The target was methylated-DNA--[protein]-cysteine S-methyltransferase, a DNA repair protein that removes alkyl groups from guanine.

Target sequence: MKKLMHKINLHLRGEIQTYHEFKIDLCKETPFQQTTLLTTRKIPIGKTLSYQALAEKINSPKSCRAVGAALSQNPLPLIIPCHRIVSKKGIGGFTAELGIELKKYLLRLENHDI

Starting binder sequence: QSSFSDSSEAYLEELERELERILDALFYGAPKLSSREKRRKSREMVELLRRIARALGLLEEEEESQ

Modelled complex:
């Protein structure tokens, strides 16, 4: 756990980090939640998707609100980068667990203007 | 440079220790945690991340009475 803690500390201080080496267990989440979160995990630093684009990417184009709900229930914020999902109008509020302040800060660190 | 705010450093270190404990639970204990327990711990993680970032001076001060 020290390695993960160190990477989070560096990330918060502005050093770009990836978390792909950490195995995550989503067995208790529904298949829809798993698909949504695992697809989100693949979004690289410096890129974002809209909630609608993510819904389309998982082949559920009518599920934009359900995508937002699944992201708000993300069990591993930062490791699963739900902050990289944004609304077309701006940062979006679906990921209530992060709050807008932290989401905006993380996107700014990753060189993404909103 | 090194020891301006010993109390601020102590506060940050405590937040980081608490975050480590929550991460241990989410990763080490994940198969044993219910979905409700995972959500509770992930909310605690976010709060700690917010407090750490705020202690580092990285977030804007938007704290007002709700």
């Amino acid at each position: 756990m020290k390695k993960l803690m160190h990477k989070i500390n560096l990330h918060l201080r502005g050093e770009i980090q990836t978390y792909h080496e950490f195995k995550i267990d989503l067995c208790k989440e529904t298949p829809f939640q798993q698909t949504t979160l695992l697809t989100t995990r693949k979004i690289p630093i410096g890129k974002t998707l809209s909630y609608q684009a993510l819904a389309e990417k998982i082949n559920s184009p009518k599920s934009c609100r359900a995508v937002g709900a699944a992201l708000s229930q993300n069990p591993l914020p930062l490791i699963i980068p739900c902050h990289r999902i944004v609304s077309k109008k701006g940062i979006g509020g679906f990921t209530a667990e992060l709050g807008i302040e932290l989401k905006k800060y993380l996107l700014r660190l990753e060189n993404h203007d909103i | 440079q090194s020891s301006f705010s010993d109390s601020s450093e102590a506060y940050l270190e405590e937040l980081e220790r608490e975050l480590e404990r929550i991460l241990d639970a989410l990763f080490y204990g994940a198969p044993k945690l219910s979905s409700r327990e995972k959500r509770r711990k992930s909310r605690e993680m976010v709060e700690l991340l917010r407090r750490i970032a705020r202690a580092l001076g990285l977030l804007e001060e938007e704290e007002e009475s709700q």

The site comprised the target's N-terminal segment (Met1 to Arg13), loops at Phe22 to Glu29 and around Pro75 to Ile79, and the stretch from Glu97 to Tyr105. The 66-residue binder presented two helices joined by a loop. All structures and outcomes were computed predictions, and none was tested experimentally. Each design was built on, and compared with, the best so far (the reference), initially the starting binder. Changes were always in the binder, and their contact partners are target residues.

Design 1 was Leu19Phe + Pro31His + Lys32Trp. Leu19, in the first helix, had packed on Met5; in the loop, Pro31 had made a backbone hydrogen bond to Lys28, which Lys32 only grazed. Predicted binding fell, and the reference was kept. Phe19 additionally reached Ile8, His31 added a hydrogen bond to Asp25 and packing on Cys27, and Trp32 found no steady partner. These contacts did not explain the decline.

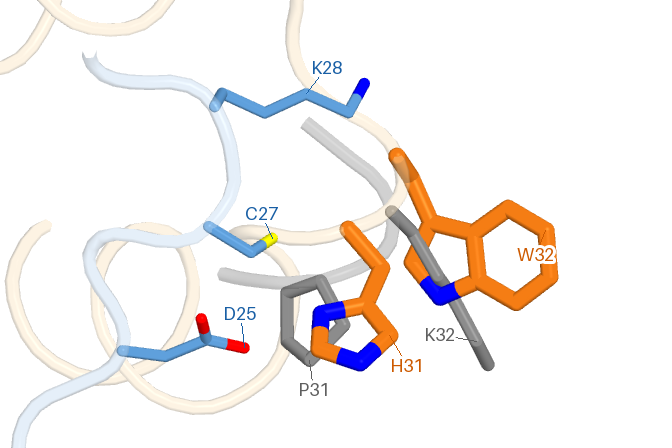
Pro31His + Lys32Trp near target Asp25, Cys27 and Lys28, with old side chains gray, new ones orange and target residues blue. Only one of the repeated predictions is pictured each time, with dashes for its possible hydrogen bonds; only those that persist from model to model count as bonds in the text.

Design 2 was Leu23Glu + Lys32Gln + Arg39Thr + Leu59His. Leu23 had sat against Met1, Leu4, Met5 and Ile8, and Lys32 beside Lys28; in the second helix, Arg39 had touched Gln73, and Leu59 both Glu101 and Tyr105. With these changes, the binder was predicted to bind far worse, and they were discarded. No reliable complex emerged. Placing a carboxylate in the hydrophobic patch at position 23 was a likely cause, though it was not tested alone.

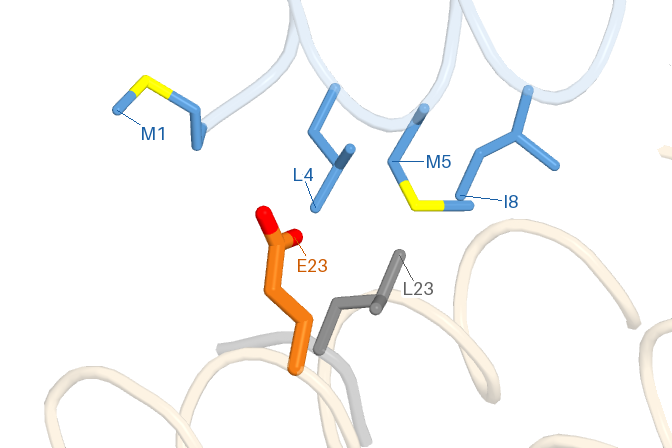
Leu23Glu with target Met1, Leu4, Met5 and Ile8.

Design 3, Ser42Trp + Arg43Tyr + Arg54His + Leu56Tyr, altered the second helix. Ser42 had contacted Pro75 and Pro77, Arg43 Glu97, and Leu56 Arg13, while Arg54 had formed a salt bridge with Glu101. So edited, the binder was expected to bind much less strongly, and the reference stood. Its placement on the target was uncertain. Tryptophan may have been too large for the serine's space against the prolines, and the salt bridge may also have been missed.

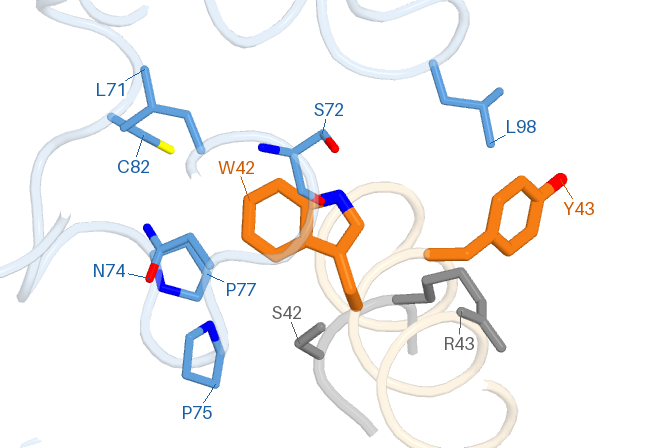
Ser42Trp + Arg43Tyr near target Asn74, Pro75, Pro77 and Leu98.

Design 4 was Phe27Met + Gly29Asn + Leu49Met + Leu56Gln. Phe27 had covered Met1, Leu4, Phe22, Ile24 and Leu76, Gly29 had been free, Leu49 had touched Leu78, and Leu56 Arg13. In silico, the changes raised affinity, and this design became the reference. Met27 retained the old partners except Phe22, and Asn29 made no steady contact. Met49 spanned Leu12, Leu78 and Leu102, while Gln56 added a hydrogen bond to the Leu12 backbone. Methionine's flexible reach across the leucines and the new polar contact probably helped.

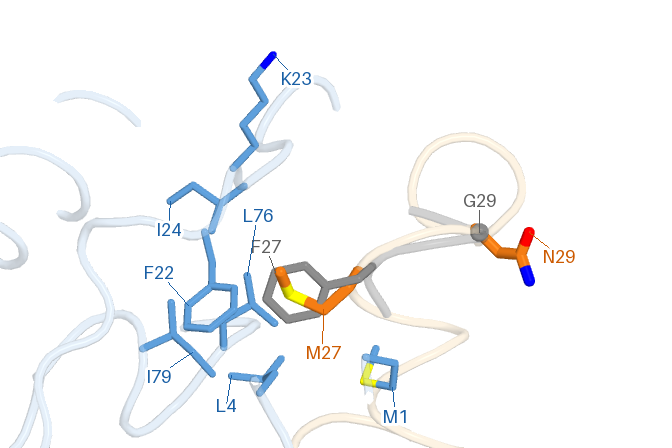
Phe27Met + Gly29Asn near target Met1, Leu4, Phe22, Ile24 and Leu76.

Design 5 was Leu19Tyr + Leu33Asp + Lys38Tyr + Arg39Leu. Leu19 had touched Met5, and Arg39 Gln73. Leu33 had made a backbone hydrogen bond to Lys28, and Lys38 had packed on Lys28 and Pro75 while pairing with Glu29. Binding was expected to be weaker than the reference's, so the changes were dropped. Tyr19 added Ile8 and Asp33 kept the backbone bond, but Tyr38 replaced the salt bridge with a hydrogen bond and Leu39 lost Gln73. Binder Leu23 also lost Ile8, suggesting that the ring at 19 displaced its neighbor.

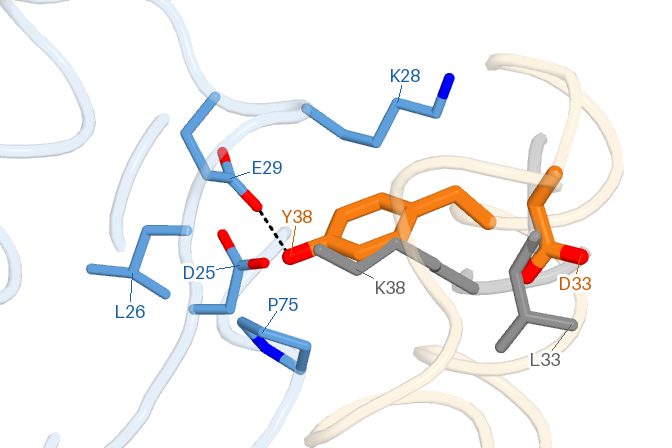
Lys38Tyr + Leu33Asp near target Lys28, Glu29 and Pro75.

Design 6 was Leu26Phe + Met49Val + Leu59Ile. Leu26 had rested on Leu76, Met49 on Leu12, Leu78 and Leu102, and Leu59 on Glu101 and Tyr105. Modelled binding went down, leaving the reference unchanged. Phe26 shifted to Pro75, Val49 no longer reached Leu78, and Ile59 kept only Tyr105. All three remained hydrophobic, so length and shape presumably mattered as well.

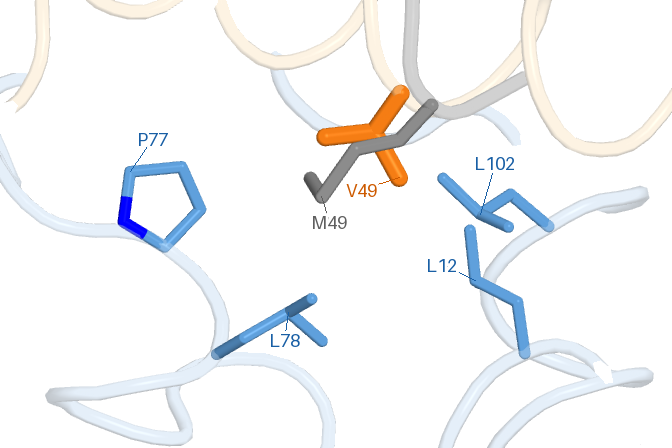
Met49Val with target Leu12, Pro77, Leu78 and Leu102.

Design 7 was Glu20Ile + Met27Glu + Arg39Gln. Glu20 had lain against Met1 and Met5, Met27 against Met1, Leu4, Ile24 and Leu76, and Arg39 against Gln73. With these in place, the prediction was for poorer binding, and the reference was retained. Gln39 preserved its contact, but Ile20 kept only Met5 and Glu27 merely brushed Met1. The charged side chain at 27 seemed unable to occupy the nonpolar pocket.

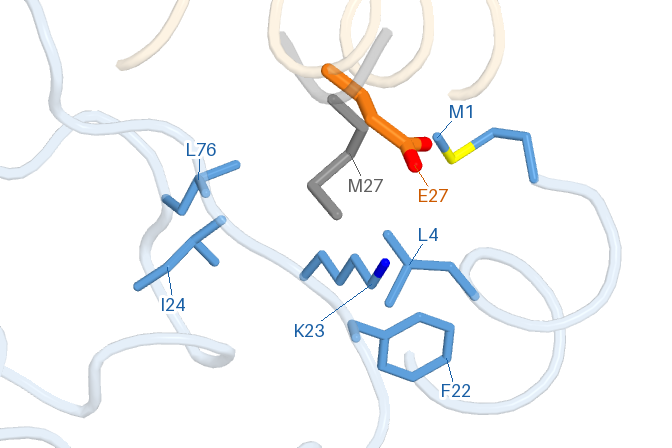
Met27Glu with target Met1, Leu4, Ile24 and Leu76.

Design 8 was Leu23Tyr + Ala30Ile + Leu33Ile + Arg39Lys. Leu23 had contacted Met1, Met5 and Ile8, Ala30 Asp25, and Arg39 Gln73; Leu33 had made its backbone bond to Lys28. The edited binder was predicted to bind less strongly and was set aside. Tyr23 extended to Leu76, Ile79 and the Pro77 backbone, and Ile30 moved onto target Leu26 and Leu76. However, Ile33 and Lys39 disengaged and binder Leu26 lost Leu76, so the larger residues may have gained contacts at the expense of the surrounding fit.

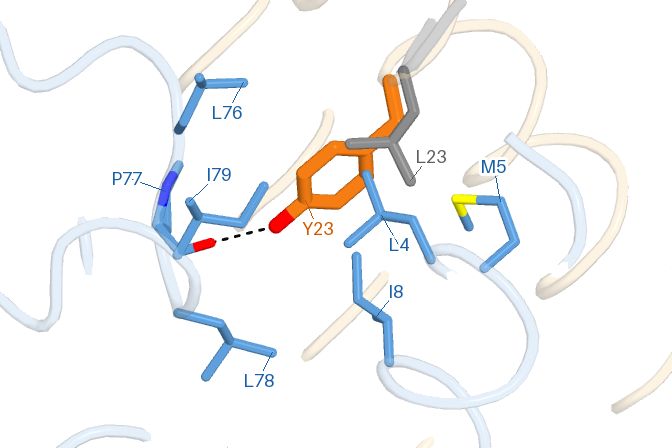
Leu23Tyr with target Met5, Ile8, Leu76, Pro77 and Ile79.

Design 9 was Ala30Pro + Lys38Gln + Lys41Leu + Glu62Ile. Ala30 had touched Asp25, and Lys38 had engaged Lys28, Glu29 and Pro75. Lys41 had no steady partner, and Glu62 lay just beside Glu101. Computed affinity increased, making this the new reference. Pro30 stayed on Asp25, Gln38 kept its packing and hydrogen-bonded to Glu29, Leu41 remained free, and Ile62 packed on Glu101. Binder Ser42 gained a hydrogen bond to the Pro75 backbone. Loop stiffening by proline and relief of repulsion near Glu101 were both plausible contributors.

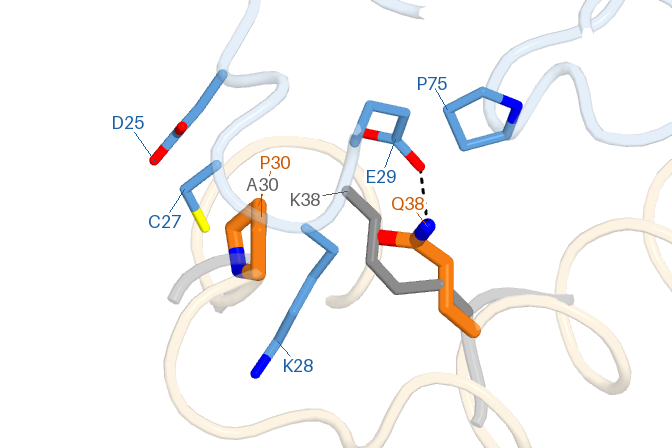
Lys38Gln + Ala30Pro near target Asp25, Lys28, Glu29 and Pro75.

Design 10 was Glu16Gln + Val46Ser + Arg50Leu. Glu16 had touched Asn9 and formed a salt bridge with Arg13, Val46 had packed on Pro77, Glu97 and Leu98, and Arg50 had paired with Glu101. Binding was expected to be stronger than the reference's, and the changes were carried forward. Gln16 kept Asn9, Ser46 hydrogen-bonded to the Glu97 backbone, and Leu50 packed on Glu101 and Leu102. Binder Met49 also reached Pro77. Closer packing and the backbone bond apparently outweighed the lost salt bridges, which are often worth little when exposed to solvent.

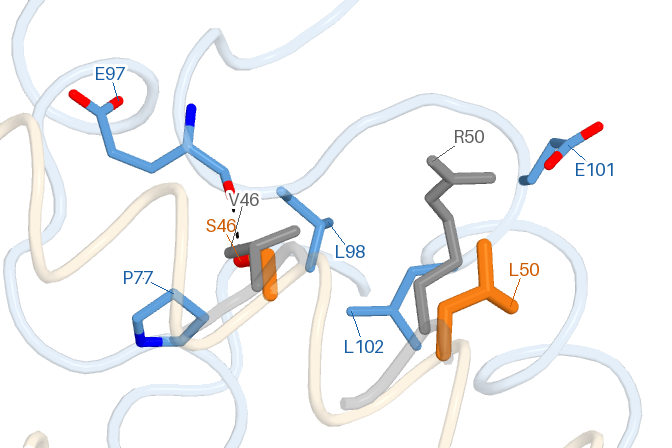
Val46Ser + Arg50Leu near target Pro77, Glu97, Leu98, Glu101 and Leu102.

Design 11, Ser2Leu + Asp6Arg + Leu15Ala + Tyr28Ala, altered the first helix. Of these residues, only Tyr28 had steadily touched the target, at Met1. Predicted binding was essentially flat, and the reference stayed. None of the new residues made a lasting contact, and binder Pro30 lost Asp25 and Lys28. These peripheral contacts seemed to contribute little.

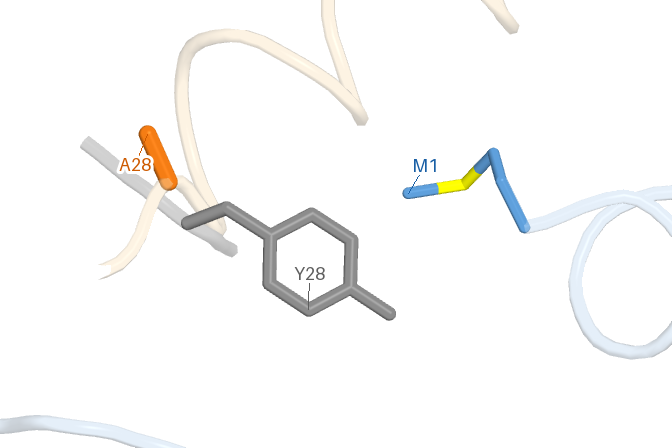
Tyr28Ala beside target Met1.

Design 12 was Leu23Tyr + Leu26Tyr + Arg43Lys + Ser46Gly. Leu23 had packed on Met1 and Leu4, and Leu26 on Leu76; Arg43 had skimmed Ala96 and Glu97, and Ser46 had bonded to the Glu97 backbone. With these changes, the model indicated worse binding, and they were not kept. Tyr23 again reached deeply, to Pro77 and Ile79, while Tyr26 moved to Pro75 and binder Met27 lost Leu4 and Ile24. Lys43 stayed marginal, and Gly46 lost the hydrogen bond. Aromatic crowding and glycine's poor helix propensity could each have contributed.

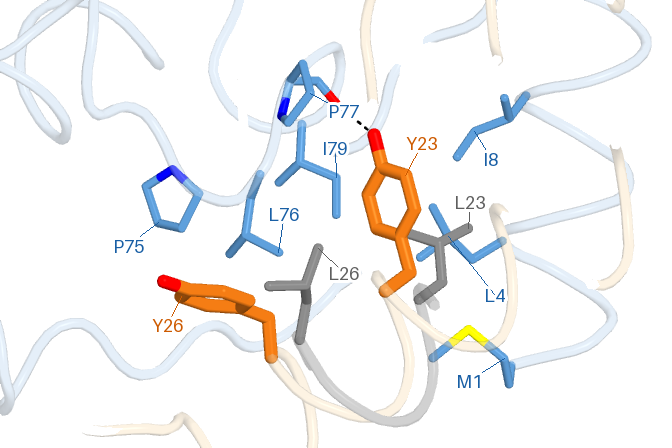
Leu23Tyr + Leu26Tyr near target Met1, Leu4, Ile8, Pro75, Leu76 and Pro77.

Design 13 was Pro30Ala + Met45Ile + Met49Gln. Pro30 had contacted Asp25 and Lys28, Met45 Pro77, and Met49 Leu12, Pro77, Leu78 and Leu102. Thus modified, the binder was expected to bind less tightly, and the reference held. Ala30 kept only its backbone bond to Lys28, and Ile45 stayed on Pro77. Gln49 still reached the leucines and hydrogen-bonded to the Pro77 backbone, but this may not have repaid the cost of burying an amide among them.

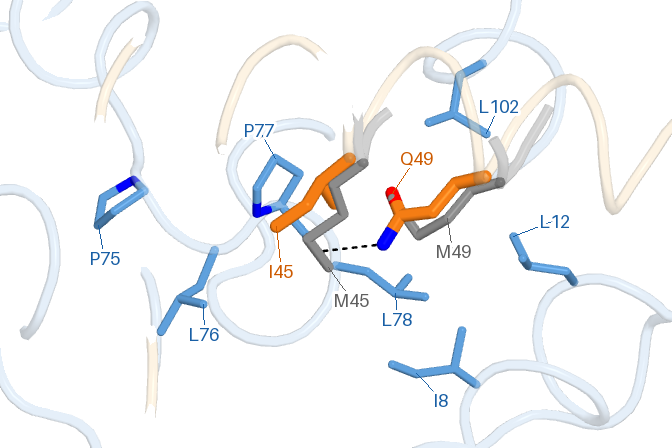
Met49Gln + Met45Ile near target Leu12, Pro77, Leu78 and Leu102.

Design 14 was Glu20Lys + Asp24Gln + Ser46Glu + Gln56Met. Glu20 had touched Met1 and Met5, and Asp24 Met1. Ser46 had hydrogen-bonded to the backbone of Glu97, and Gln56 to that of Asn9 and Arg13. In silico, affinity was lowered, and the changes were rejected. Lys20 and Gln24 kept the same packing, whereas Glu46 lay on Pro77 and Leu102, and Met56 on Asn9, Leu12 and Arg13. Losing the backbone hydrogen bonds, and bringing a charge onto a nonpolar surface, probably accounted for the result.

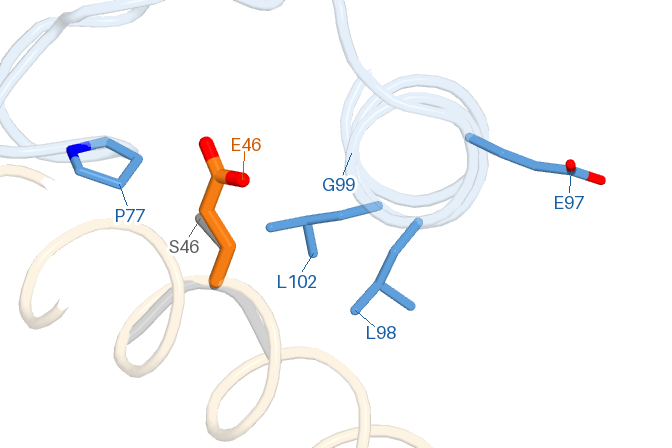
Ser46Glu with target Pro77, Glu97, Leu98 and Leu102.

Design 15 was Leu23Ser + Arg43His + Ser46Phe. Leu23 had rested on Met1 and Leu4, Arg43 had lightly touched Ala96 and Glu97, and Ser46 had bonded to the Glu97 backbone. Expected binding was far weaker than that of the reference, which remained in place. Ser23 hardly reached Leu4 and Met5, His43 had no partner, and Phe46 packed only on Pro77. Binder Gln16, Glu20 and Leu26 also lost contacts. Too little bulk at 23 and too much at 46 may together have unseated the first helix.

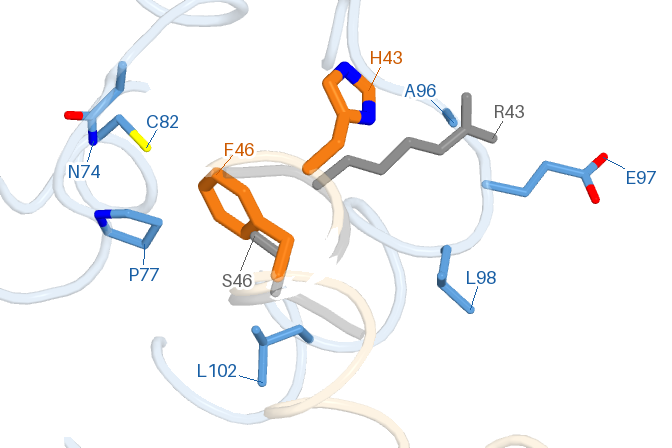
Ser46Phe + Arg43His near target Pro77, Ala96, Glu97 and Leu98.

Design 16 was Gln1Asn + Glu13Arg + Ala25Ile + Glu60Ala. Only Glu60 had steadily engaged the target, through a salt bridge with target Arg13. Predicted binding went up, and this design replaced the reference. None of the new side chains held a contact, but binder Asn29 now packed on and hydrogen-bonded to Asp25. The effect was probably indirect, perhaps through loop positioning, and the salt bridge appeared dispensable.

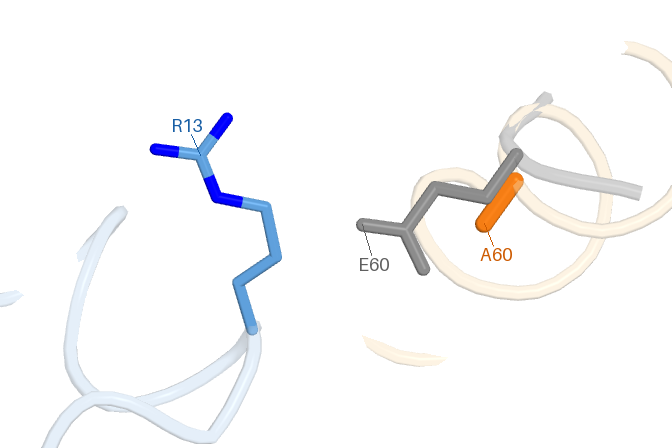
Glu60Ala beside target Arg13.

Design 17 was Ser5Arg + Arg21Gln + Asp24Ser, all in the first helix. Asp24 had packed on Met1, and the others had no steady partner. With these changes, the binder was modelled as binding better and became the reference. Arg5 and Gln21 stayed free, and Ser24 only grazed Met1. Binder Leu23 regained Met5 and Ile8, while Arg43 lost a salt bridge with Glu97. The helix may have settled better on the hydrophobic patch, although no single change could be credited.

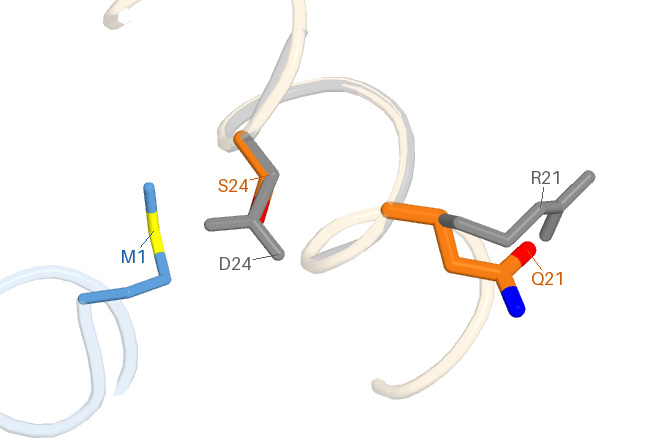
Asp24Ser + Arg21Gln near target Met1.

Design 18 was Leu19Arg + Ile52Phe + Arg54Tyr. Leu19 had packed on Met5 and Ile52 on Leu12, while Arg54 had only slight contact with Glu101. The resulting binder was predicted to bind far less strongly and was discarded. It could not be placed reliably on the target. A charge against Met5 or a bulky ring against Leu12 could have disrupted the packing.

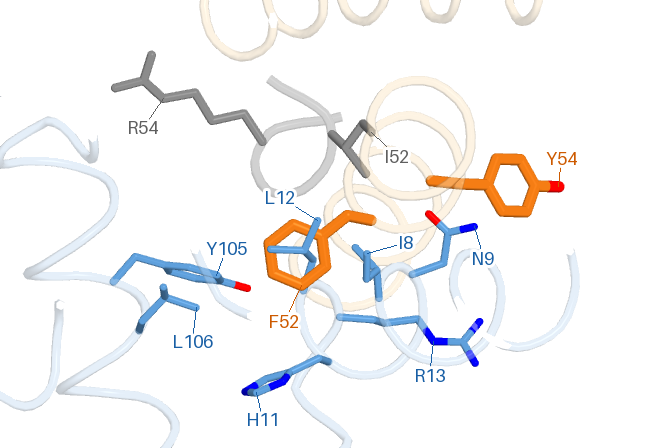
Ile52Phe + Arg54Tyr, overlaid on the earlier design's pose, near target Ile8, Leu12, Arg13 and Tyr105.

Design 19 was Leu26Phe + Leu33Ile + Arg39Asn. Leu26 had touched Leu76, Leu33 had made its backbone bond to Lys28, and Arg39 had lain loosely near Gln73 and Glu97. Computed affinity decreased, and the reference was unchanged. Phe26 contacted Pro75 and Leu76, and Asn39 hydrogen-bonded to Ser72. Ile33 again lost the Lys28 bond, binder Asn29 lost its bond to the Asp25 backbone, and binder Leu23 lost Met5 and Ile8. The ring may have shifted the helix, and β-branching may have distorted the loop.

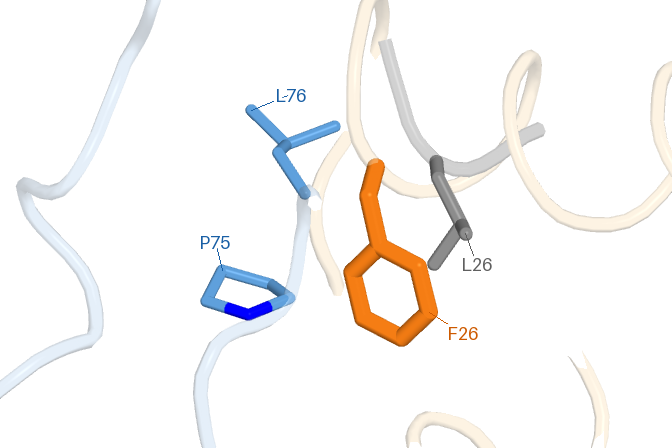
Leu26Phe with target Pro75 and Leu76.

Design 17, which combined the changes of designs 4, 9, 10, 16 and 17, was the best overall. It was predicted to bind far better than the starting binder, with a confidently modelled interface.

Final binder sequence: NSSFRDSSEAYLRELQRELEQILSILMYNPPKLSSREQRRLSREMSELMLRIARAQGLLAEIEESQ

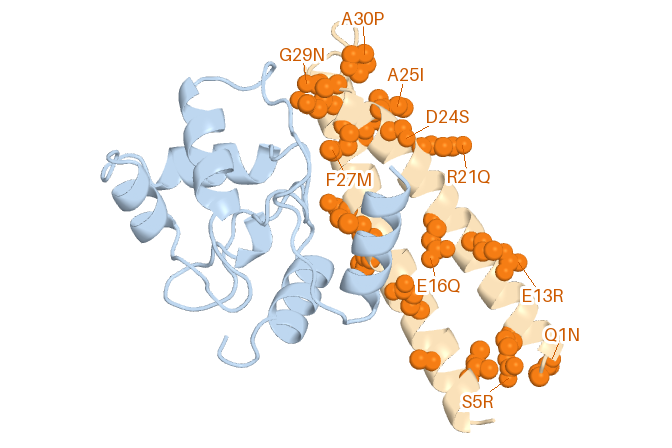
The final complex, with the target pale blue, the binder pale orange and side chains differing from the start as orange spheres.

Because changes came in groups, the preferences at individual positions remained inferences. The predictions favored flexible, nonaromatic hydrophobic side chains at the center of the interface. In the first helix, binder Leu19, Leu23, Leu26 and Met27 together covered target Met1, Leu4, Met5, Ile8 and Leu76. In the second, Met45, Met49, Leu50 and Ile52 covered target Leu12, Pro77, Leu78 and Leu102, with the long, nonpolar Met49 touching them all.

Around this core, the predictions favored neutral polar residues that hydrogen-bonded to the target backbone: small serines at 42 and 46 for Pro75 and Glu97, and glutamine at 56 for Asn9 and Arg13. They also favored a binder loop with Asn29, Pro30 and Leu33 against target Asp25 and Lys28, whereas several peripheral salt bridges proved expendable. They disfavored designs with aromatic rings at binder positions 19, 23, 26, 42, 46 or 52, charges at 19, 23, 27 or 46, serine at 23, a short or polar residue at 49, or isoleucine at 33. Replacements of binder Arg39 likewise appeared only in designs predicted to bind worse, although its sparse contacts did not explain why.